# Stepwise mutation of an antibody Fv against YoeB

The target is the putative mRNA interferase YoeB from Herbaspirillum.

Target sequence: MKLLMTPMAQEDFAFWRRQDGELARRIARLLRRLRDGDSLPAQQVSALPLRLQGLSSVRLNAEHRLVFERLRGRIVVHQCRFHY

Starting Fv, numbered sequentially along each chain: VH: EVQLQQSGPELVKPGASVKMSCKASGYTFTTGPMHWVKQKPGQGLEWIGFIHTDTGATKYNEKFKGKATLTSDKSSSTAYMELSSLTSKDSAVYYCARIDLRTLTFGYWGQGTTLTVSS VL: DVLMTQTPLSLPVSLGDQASISCRSSQSLENYPLGNYFEWYLQKPGQSPKLLIYKVSKLASGVPDRFSGSGSGTDFTLKISRVEAEDLGVYYCFQVTLSSITFGGGTKLEIK

This is the structural model for those sequences.
């Protein structure tokens, strides 16, 4: 499974590497699980409203989420900051 | 900068079909879901549905199933809406709209396509 | 479906007035796992709608702080502390849930 990060997602991850190394490490582990096709804990995965159907969201903490899509043969990570 | 450019106005007879387009451009937002919204003159807004321009996946408001057909061309980041069996009730401005991923809202709107169905 | 009822339908004002627009939903919009996906859009004459407020009370980028949003459950309010000419147009409330996307009928803010 190929994992791609949009420029926005790369900026968000870089922000966390500078500002919160523990959260950055959690994000890195999550990215590896997505790339490897591992299942995600159901408690971390949020149902998204109808407008956002086709996207998936994983809670990082109370204030931040990672938003991604599963496409044919790849995962696209759109962002990993904000959305609370 | 993100832009949604819609096709020009259409004047059609009842019973015909029309196909309109919405092209997305901009660094971050050339793919992903494209939503469509109807606005009758002097009236409110109605959500029609969306198409994911990369996968082709669709979702429709029940009121528009059988009326609207959403398609896309992912290589050009263009979404299309075809409206069939046109009546005067279909006369409206139709907008495409796209999600702003920072707010998860309709942050980007096209300029609208005016459809007039007149005998 | 969730019905969104706006009042008033028309709100005539003088420049500099305070303005208040109400939106009531037919069912509670408190959606704890999803957050509060309630929004206000402004459509100026001849333009497409533009996001004004999202998540009930958060101002969109570039929106002046004379705008505020509040509410919960079924009752939501948009306020303008001092109306300016660029504020004239039609205001739409908006909701999304897991199964429903609905705009309100609109409130036209216009000069007396």
């Amino acid at each position: 499974m190929k994992l791609l990060m949009t420029p926005m997602a790369q900026e968000d991850f870089a922000f966390w590497r500078r500002q919160d190394g523990e959260l950055a490490r959690r994000i890195a582990r999550l990215l590896r699980r997505l790339r490897d096709g591992d299942s995600l804990p159901a408690q971390q995965v949020s149902a998204l409203p109808l407008r956002l159907q086709g996207l998936s969201s994983v809670r990082l903490n109370a204030e931040h989420r990672l938003v991604f899509e599963r496409l044919r043969g790849r995962i696209v990570v759109h962002q990993c900051r904000f959305h609370y | 900068e993100v832009q949604l450019q819609q096709s020009g106005p259409e004047l059609v007879k009842p019973g015909a079909s029309v196909k309109m387009s919405c092209k997305a451009s901009g660094y971050t937002f050339t793919t992903g879901p494209m939503h469509w919204v109807k606005q009758k003159p002097g009236q409110g807004l109605e959500w029609i549905g969306f198409i994911h321009t990369d996968t082709g996946a669709t979702k429709y408001n029940e009121k528009f199933k059988g009326k609207a057909t959403l398609t896309s061309d992912k290589s050009s980041s263009t979404a299309y809406m075809e409206l069939s069996s046109l009546t005067s009730k279909d006369s409206a401005v139709y907008y495409c709209a796209r999600i702003d991923l920072r707010t998860l809202t309709f942050g980007y709107w096209g300029q609208g396509t005016t459809l007039t169905v007149s005998s | 479906d969730v019905l969104m009822t706006q009042t008033p339908l028309s709100l005539p004002v003088s420049l500099g007035d305070q303005a208040s627009i109400s939106c009531r939903s037919s069912q509670s919009l408190e959606n704890y796992p999803l957050g509060n996906y309630f929004e206000w859009y402004l459509q100026k004459p001849g333009q497409s709608p533009k996001l004004l407020i999202y998540k009930v009370s958060k101002l969109a980028s570039g929106v002046p702080d004379r705008f505020s949003g509040s509410g919960s459950g079924t009752d939501f309010t948009l306020k303008i502390s001092r109306v300016e000419a660029e504020d004239l147009g039609v205001y739409y409330c908006f909701q999304v849930t897991l199964s429903s996307i609905t705009f309100g009928g609109g409130t036209k803010l216009e000069i007396k």

All structures and binding outcomes described here are computed predictions, not measurements.

## Step 1: VH phenylalanine 106 to tryptophan

VH Phe106, in CDR-H3, rests against target Arg51. The tryptophan variant is predicted to bind more strongly than the starting design and becomes the baseline.

Trp106 keeps that contact, while VL Tyr41 gains a hydrogen bond to the same arginine and VH Asp54 meets target Leu71. The broad indole ring probably encloses the arginine better.

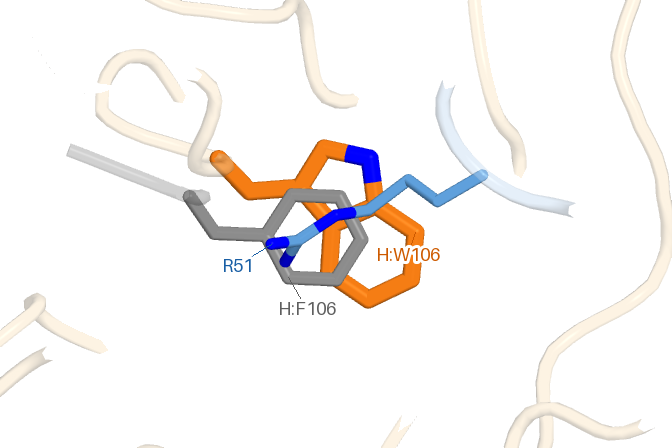
VH phenylalanine 106 to tryptophan beside target Arg51, with the old side chain gray, the new one orange and target residues blue. These views use one predicted model apiece and draw its polar contacts as dashes; a bond that most other predictions lack is treated as absent in the text.

## Step 2: VH leucine 101 to phenylalanine and VL valine 96 to alanine

VH Leu101 (CDR-H3) contacts target His78, and VL Val96 (CDR-L3) contacts target Pro49, Leu50 and Arg51. If we introduce both mutations, predicted binding becomes much tighter, and both join the baseline.

Phe101 reaches target Leu55 as well as His78, while Ala96 retains only Pro49. VH Leu104 gains target Val67, VL Leu34 trades target Pro49 for Arg65, and VL Leu98 releases target Ala47 and Gln53. An aromatic ring may cover this largely nonpolar patch better, but the two contributions cannot be separated.

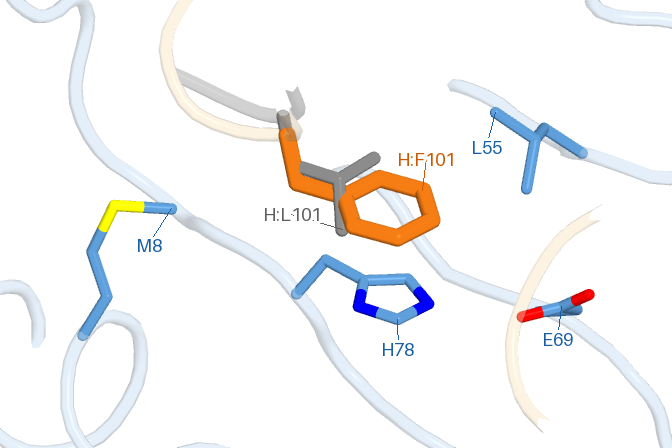
VH leucine 101 to phenylalanine, with target Met8, Leu55, Glu69 and His78.

## Step 3: VL leucine 34 to isoleucine and VL isoleucine 101 to histidine

VL Leu34 (CDR-L1) lies against target Arg65, and VL Ile101 (CDR-L3) against target Leu50 and Arg51. Grafting these mutations onto the baseline leaves its predicted grip about the same, so neither is kept.

Ile34 shifts to target Ala47, Leu48 and Pro49, and His101 keeps the isoleucine's partners. VL Tyr41 loses its hydrogen bond to target Arg51. The gains and losses may cancel.

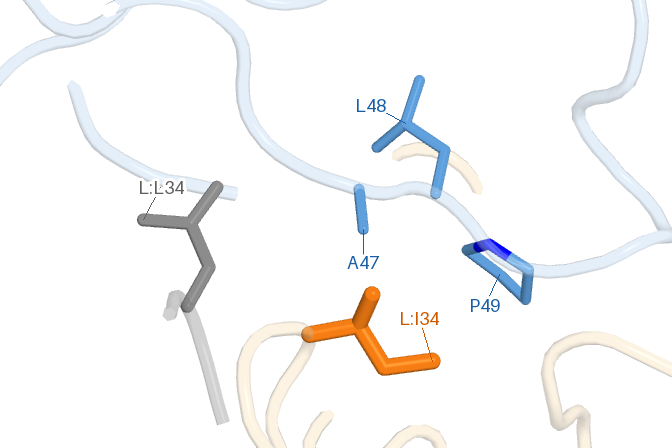
VL leucine 34 to isoleucine near target Ala47, Leu48 and Pro49, with the old binder overlaid on the new pose.

## Step 4: VL threonine 97 to serine

VL Thr97 (CDR-L3) forms a backbone-to-backbone hydrogen bond with target Leu50. Predicted binding after this mutation is, tentatively, unchanged, and threonine stays.

Ser97 only grazes target Pro49 and Leu50, and VL Ala96 slips off Pro49. The backbone bond is absent here, which suggests that it is not essential.

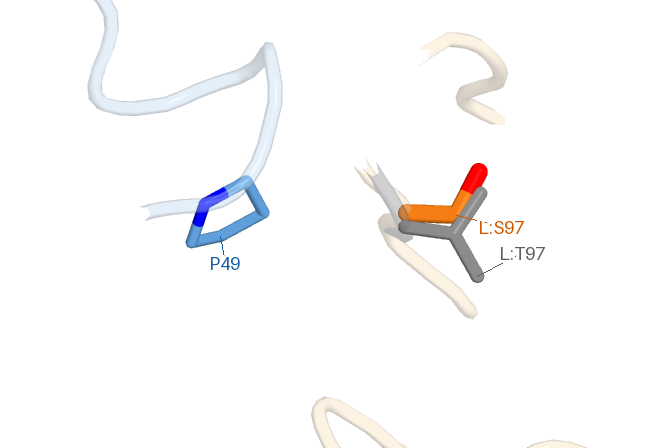
VL threonine 97 to serine, with target Pro49.

## Step 5: VH leucine 104 to phenylalanine

VH Leu104 (CDR-H3) contacts target Leu52 and Val67, and its backbone hydrogen-bonds to target Arg51. In this model, phenylalanine appears to leave the binder no better or worse at binding, and it is not adopted.

The ring preserves those interactions and adds target Leu55, Gln79 and Tyr84. VH Lys59 gains a hydrogen bond to target Gln53, but VL Leu34 and Ala96 lose target Arg65 and Pro49, respectively. Those losses may offset the wider coverage.

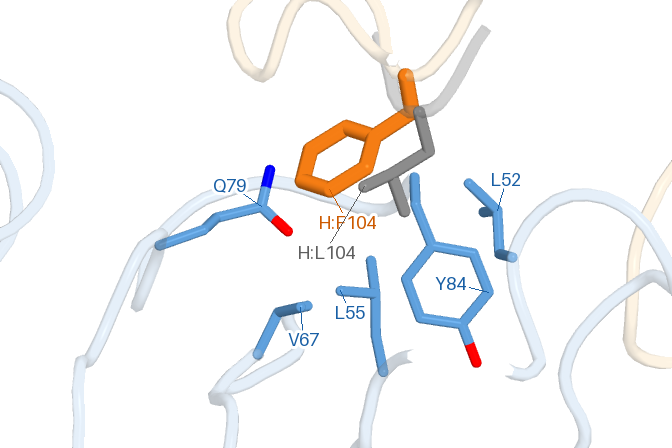
VH leucine 104 to phenylalanine, with target Leu52, Leu55, Val67, Gln79 and Tyr84.

## Step 6: VH threonine 55 to isoleucine and VL leucine 34 to phenylalanine

The backbone of VH Thr55 (CDR-H2) hydrogen-bonds to target Arg72, and VL Leu34 contacts target Arg65. The double variant seems, by prediction, to bind about as strongly as the baseline, which stands.

Ile55 replaces the hydrogen bond with packing against Arg72, and Phe34 stays on Arg65. Arginine's long side chain offers surface to nonpolar groups, so these may be even exchanges.

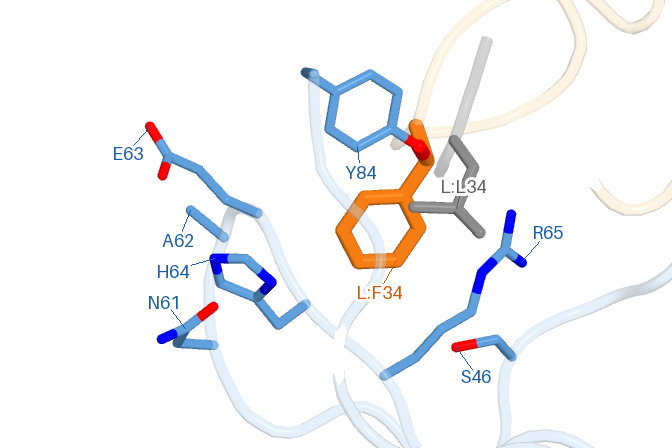
VL leucine 34 to phenylalanine, with target Ser46, Asn61, Ala62, Glu63, His64, Arg65 and Tyr84.

## Step 7: VL phenylalanine 94 to leucine and VL serine 99 to asparagine

In CDR-L3, VL Phe94 lies against target Arg51, and VL Ser99 brushes target Leu50. If we introduce both mutations, modelled binding holds steady, and neither is retained.

Leu94 scarcely reaches Arg51, and Asn99 remains marginal. VL Tyr41 loses its bond to the arginine, but VL Ala96 moves onto it from target Pro49, perhaps compensating. VL Leu34 trades target Arg65 for Ala47.

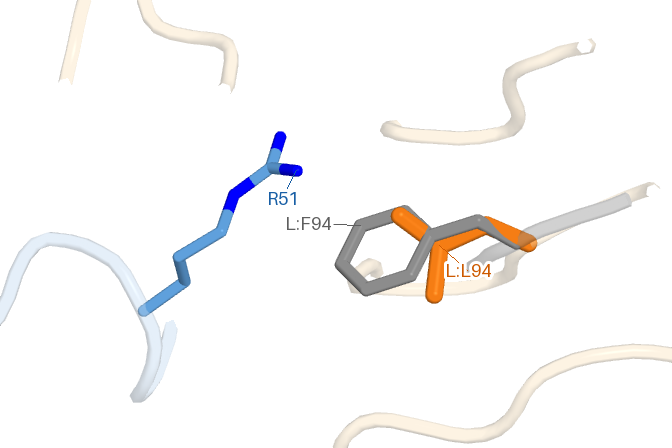
VL phenylalanine 94 to leucine, with target Arg51.

## Step 8: VH phenylalanine 101 to glutamine and VL lysine 58 to tyrosine

VH Phe101 covers target Leu55 and His78, while VL Lys58 (CDR-L2) has no persistent partner. Grafting this pair onto the baseline greatly loosens its predicted grip, and both are discarded.

Gln101 only skims target Thr6, Met8, His78 and Gln79, and Tyr58 finds no stable contact. Replacing the ring with a flexible polar side chain is the likelier cause, although it is not tested alone.

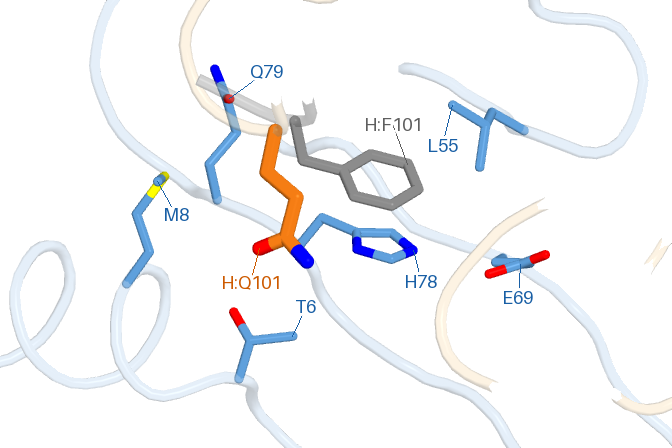
VH phenylalanine 101 to glutamine, with target Thr6, Met8, Leu55, Glu69, His78 and Gln79.

## Step 9: VH threonine 28 to aspartate and VL valine 56 to isoleucine

Neither VH Thr28 (CDR-H1) nor VL Val56 (CDR-L2) makes lasting contact with the target. Predicted binding after these mutations is, tentatively, improved, and both enter the baseline.

Asp28 just reaches target Arg74, while Ile56 stays out of contact. VH His52 exchanges its hydrogen bond to target Glu69 for one to the Gln53 backbone, and also meets target Gly54. Charge attraction to Arg74 may help, but the contacts do not clearly explain the gain.

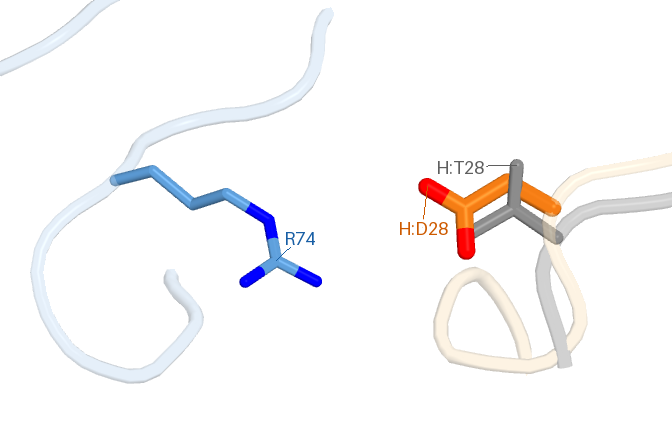
VH threonine 28 to aspartate, with target Arg74.

## Step 10: VH threonine 103 to serine and VL isoleucine 101 to methionine

VH Thr103 (CDR-H3) has no regular partner, and VL Ile101 contacts target Leu50 and Arg51. In this model, the pair appears to make binding neither better nor worse, so the baseline is unaltered.

Ser103 remains unengaged, and Met101 keeps both contacts, as histidine does in step 3, suggesting a tolerant position. VH Asp28 forms a salt bridge with target Arg74 without evident benefit.

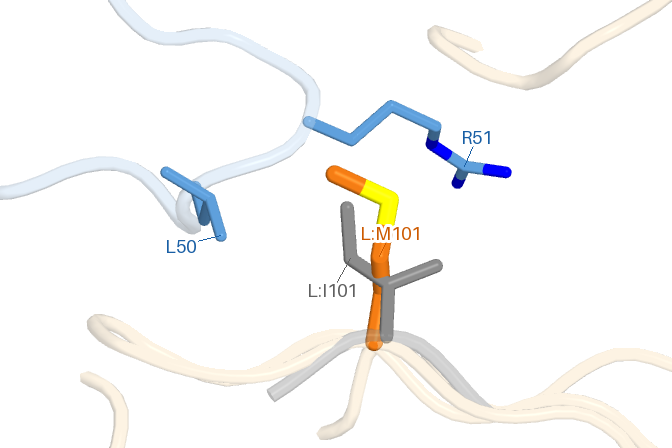
VL isoleucine 101 to methionine, with target Leu50 and Arg51.

## Step 11: VH proline 33 to alanine and VH aspartate 100 to asparagine

VH Pro33 (CDR-H1) does not consistently touch the target, and VH Asp100 (CDR-H3) grazes target Met8. This variant is predicted to bind about as strongly as the baseline and is set aside.

Neither new residue holds a contact. VH Thr31 gains target His78, while VH His52 loses target Gly54. The proline ring and the aspartate charge probably contribute little directly.

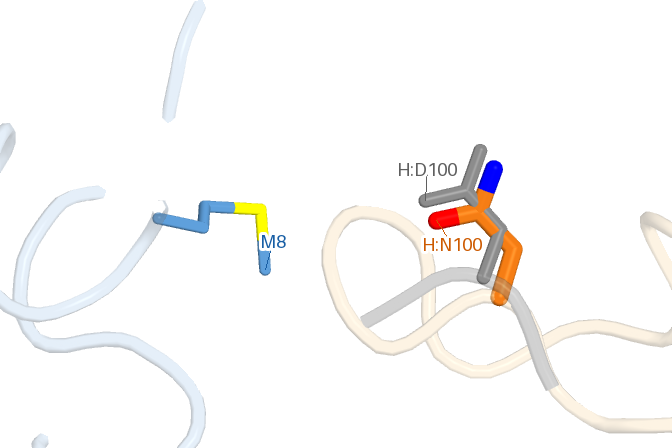
VH aspartate 100 to asparagine, with target Met8.

## Step 12: VH histidine 35 to asparagine and VH phenylalanine 101 to threonine

VH His35 (CDR-H1) lies against target Arg51 and hydrogen-bonds to its backbone. VH Phe101 now spans target Leu55, Val67 and His78. If we introduce both mutations, computed binding becomes far looser, and they are dropped.

Asn35 no longer engages the target, Thr101 retains only His78, and VH His52 loses target Gly54. Both replacements are probably too small to reach the former partners. Either could account for the decline, though the loss of the ring echoes step 8.

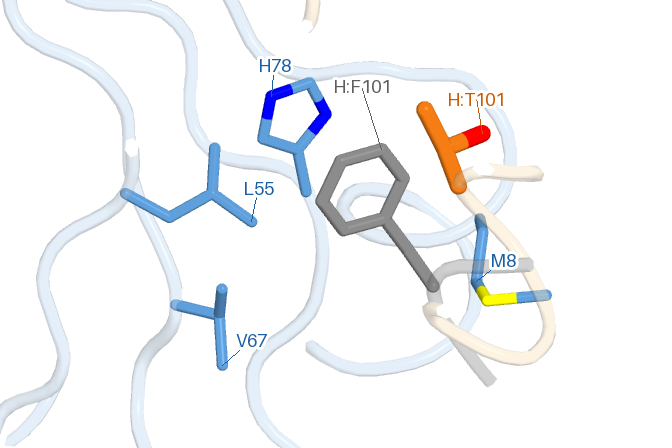
VH phenylalanine 101 to threonine, with target Met8, Leu55, Val67 and His78.

## Step 13: VL proline 33 to alanine and VL threonine 97 to serine

VL Pro33 (CDR-L1) lightly touches target Arg65, and VL Thr97 makes its backbone bond with target Leu50. Grafting these mutations onto the baseline leaves its modelled grip essentially unchanged, and neither is carried forward.

Ala33 brushes target Ala47, and VH Thr31 gains target His78. Unlike in step 4, Ser97 keeps the backbone bond. The similar outcomes suggest that threonine's methyl group matters little.

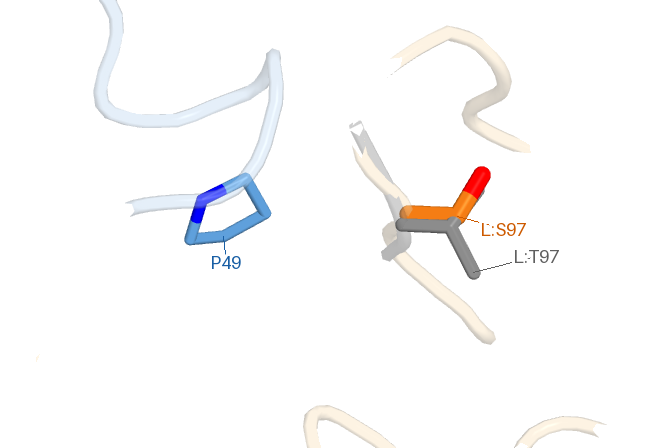
VL threonine 97 to serine, with target Pro49.

## Step 14: VH threonine 53 to proline and VL tyrosine 32 to glycine

VH Thr53 (CDR-H2) and VL Tyr32 (CDR-L1) both lack a stable target partner. Predicted binding after these mutations is, tentatively, unchanged, and the baseline remains.

Neither replacement engages the target. VH His52 leaves target Gln53 and Gly54 for Leu71 and a hydrogen bond to Glu69, and VH Asp28 forms a salt bridge with target Arg74. The histidine seems to have comparable alternative arrangements.

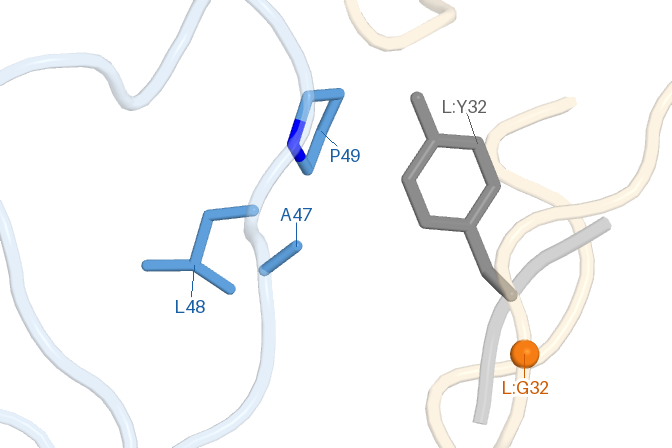
VL tyrosine 32 to glycine, with target Ala47, Leu48 and Pro49.

## Step 15: VH histidine 52 to asparagine and VL tyrosine 54 to asparagine

VH His52 (CDR-H2) hydrogen-bonds to the target Gln53 backbone and contacts Gly54. VL Tyr54, in the framework, makes no sustained contact. In this model, the two asparagines appear to leave binding no better or worse, and they are not kept.

VH Asn52 disengages, and VL Asn54 grazes target Tyr84. VH Asp28 takes over the salt bridge to target Arg74 from VH Asp54, while VH Thr31 and Phe50 gain target His78 and Leu50, respectively. These contacts may compensate for the histidine.

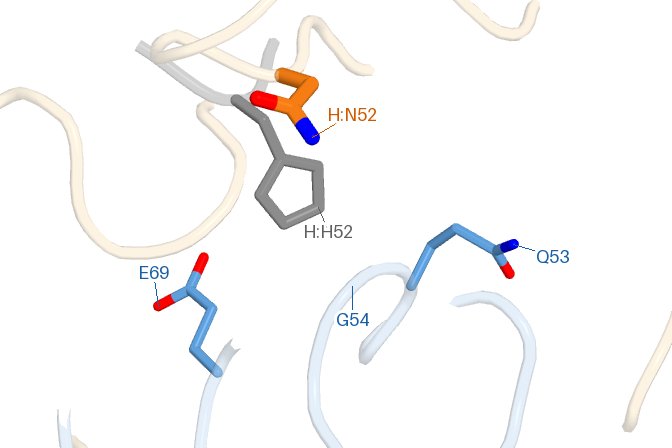
VH histidine 52 to asparagine, with target Gln53, Gly54 and Glu69.

## The resulting design

The best design is the baseline from step 9, carrying VH Asp28, Phe101 and Trp106 with VL Ile56 and Ala96. It is predicted to bind far more strongly than the starting Fv, with a confidently modelled interface.

Final sequence: VH: EVQLQQSGPELVKPGASVKMSCKASGYDFTTGPMHWVKQKPGQGLEWIGFIHTDTGATKYNEKFKGKATLTSDKSSSTAYMELSSLTSKDSAVYYCARIDFRTLTWGYWGQGTTLTVSS VL: DVLMTQTPLSLPVSLGDQASISCRSSQSLENYPLGNYFEWYLQKPGQSPKLLIYKISKLASGVPDRFSGSGSGTDFTLKISRVEAEDLGVYYCFQATLSSITFGGGTKLEIK

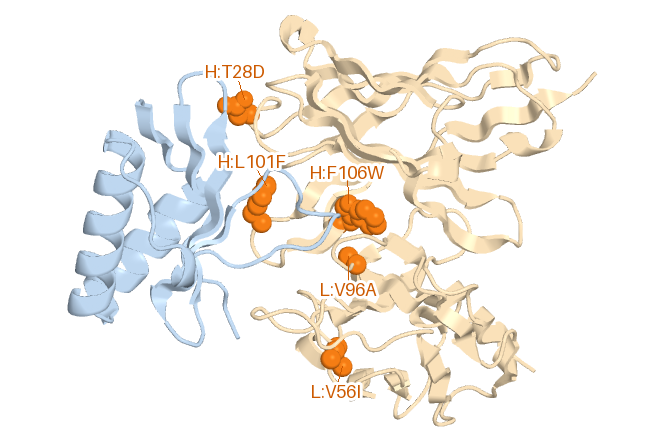
The final complex, with the target pale blue, the binder pale orange and side chains that differ from the start as orange spheres.

## What the target wants from a binder

The predictions favor enclosing target Arg51 with aromatic and polar groups. VH Trp106, VH His35 and VL Phe94 surround it, VL Glu39 supplies a salt bridge, and VL Tyr41 and the VH Leu104 backbone add hydrogen bonds. Of these, only tryptophan over phenylalanine is an isolated predicted gain. The neighboring target Pro49, Leu50 and Leu52 take mainly nonpolar partners, including VL Tyr37 and Ala96 and VH Trp47 and Ile99.

The predictions also favor a large hydrophobic ring at VH 101, over target Leu55, Val67 and His78. Complementary charges complete the interface, with VH Arg102 at target Asp12 and VH Asp54 at target Arg74. VH Asp28 lies near the latter, though its own benefit is uncertain.

The changes to avoid are smaller polar residues at VH 101 and possibly shortening VH His35, although both warnings rest on paired mutations. Extra bulk at VH 104 brings no predicted advantage, and VL 34, 97 and 101 appear tolerant of the substitutions tried.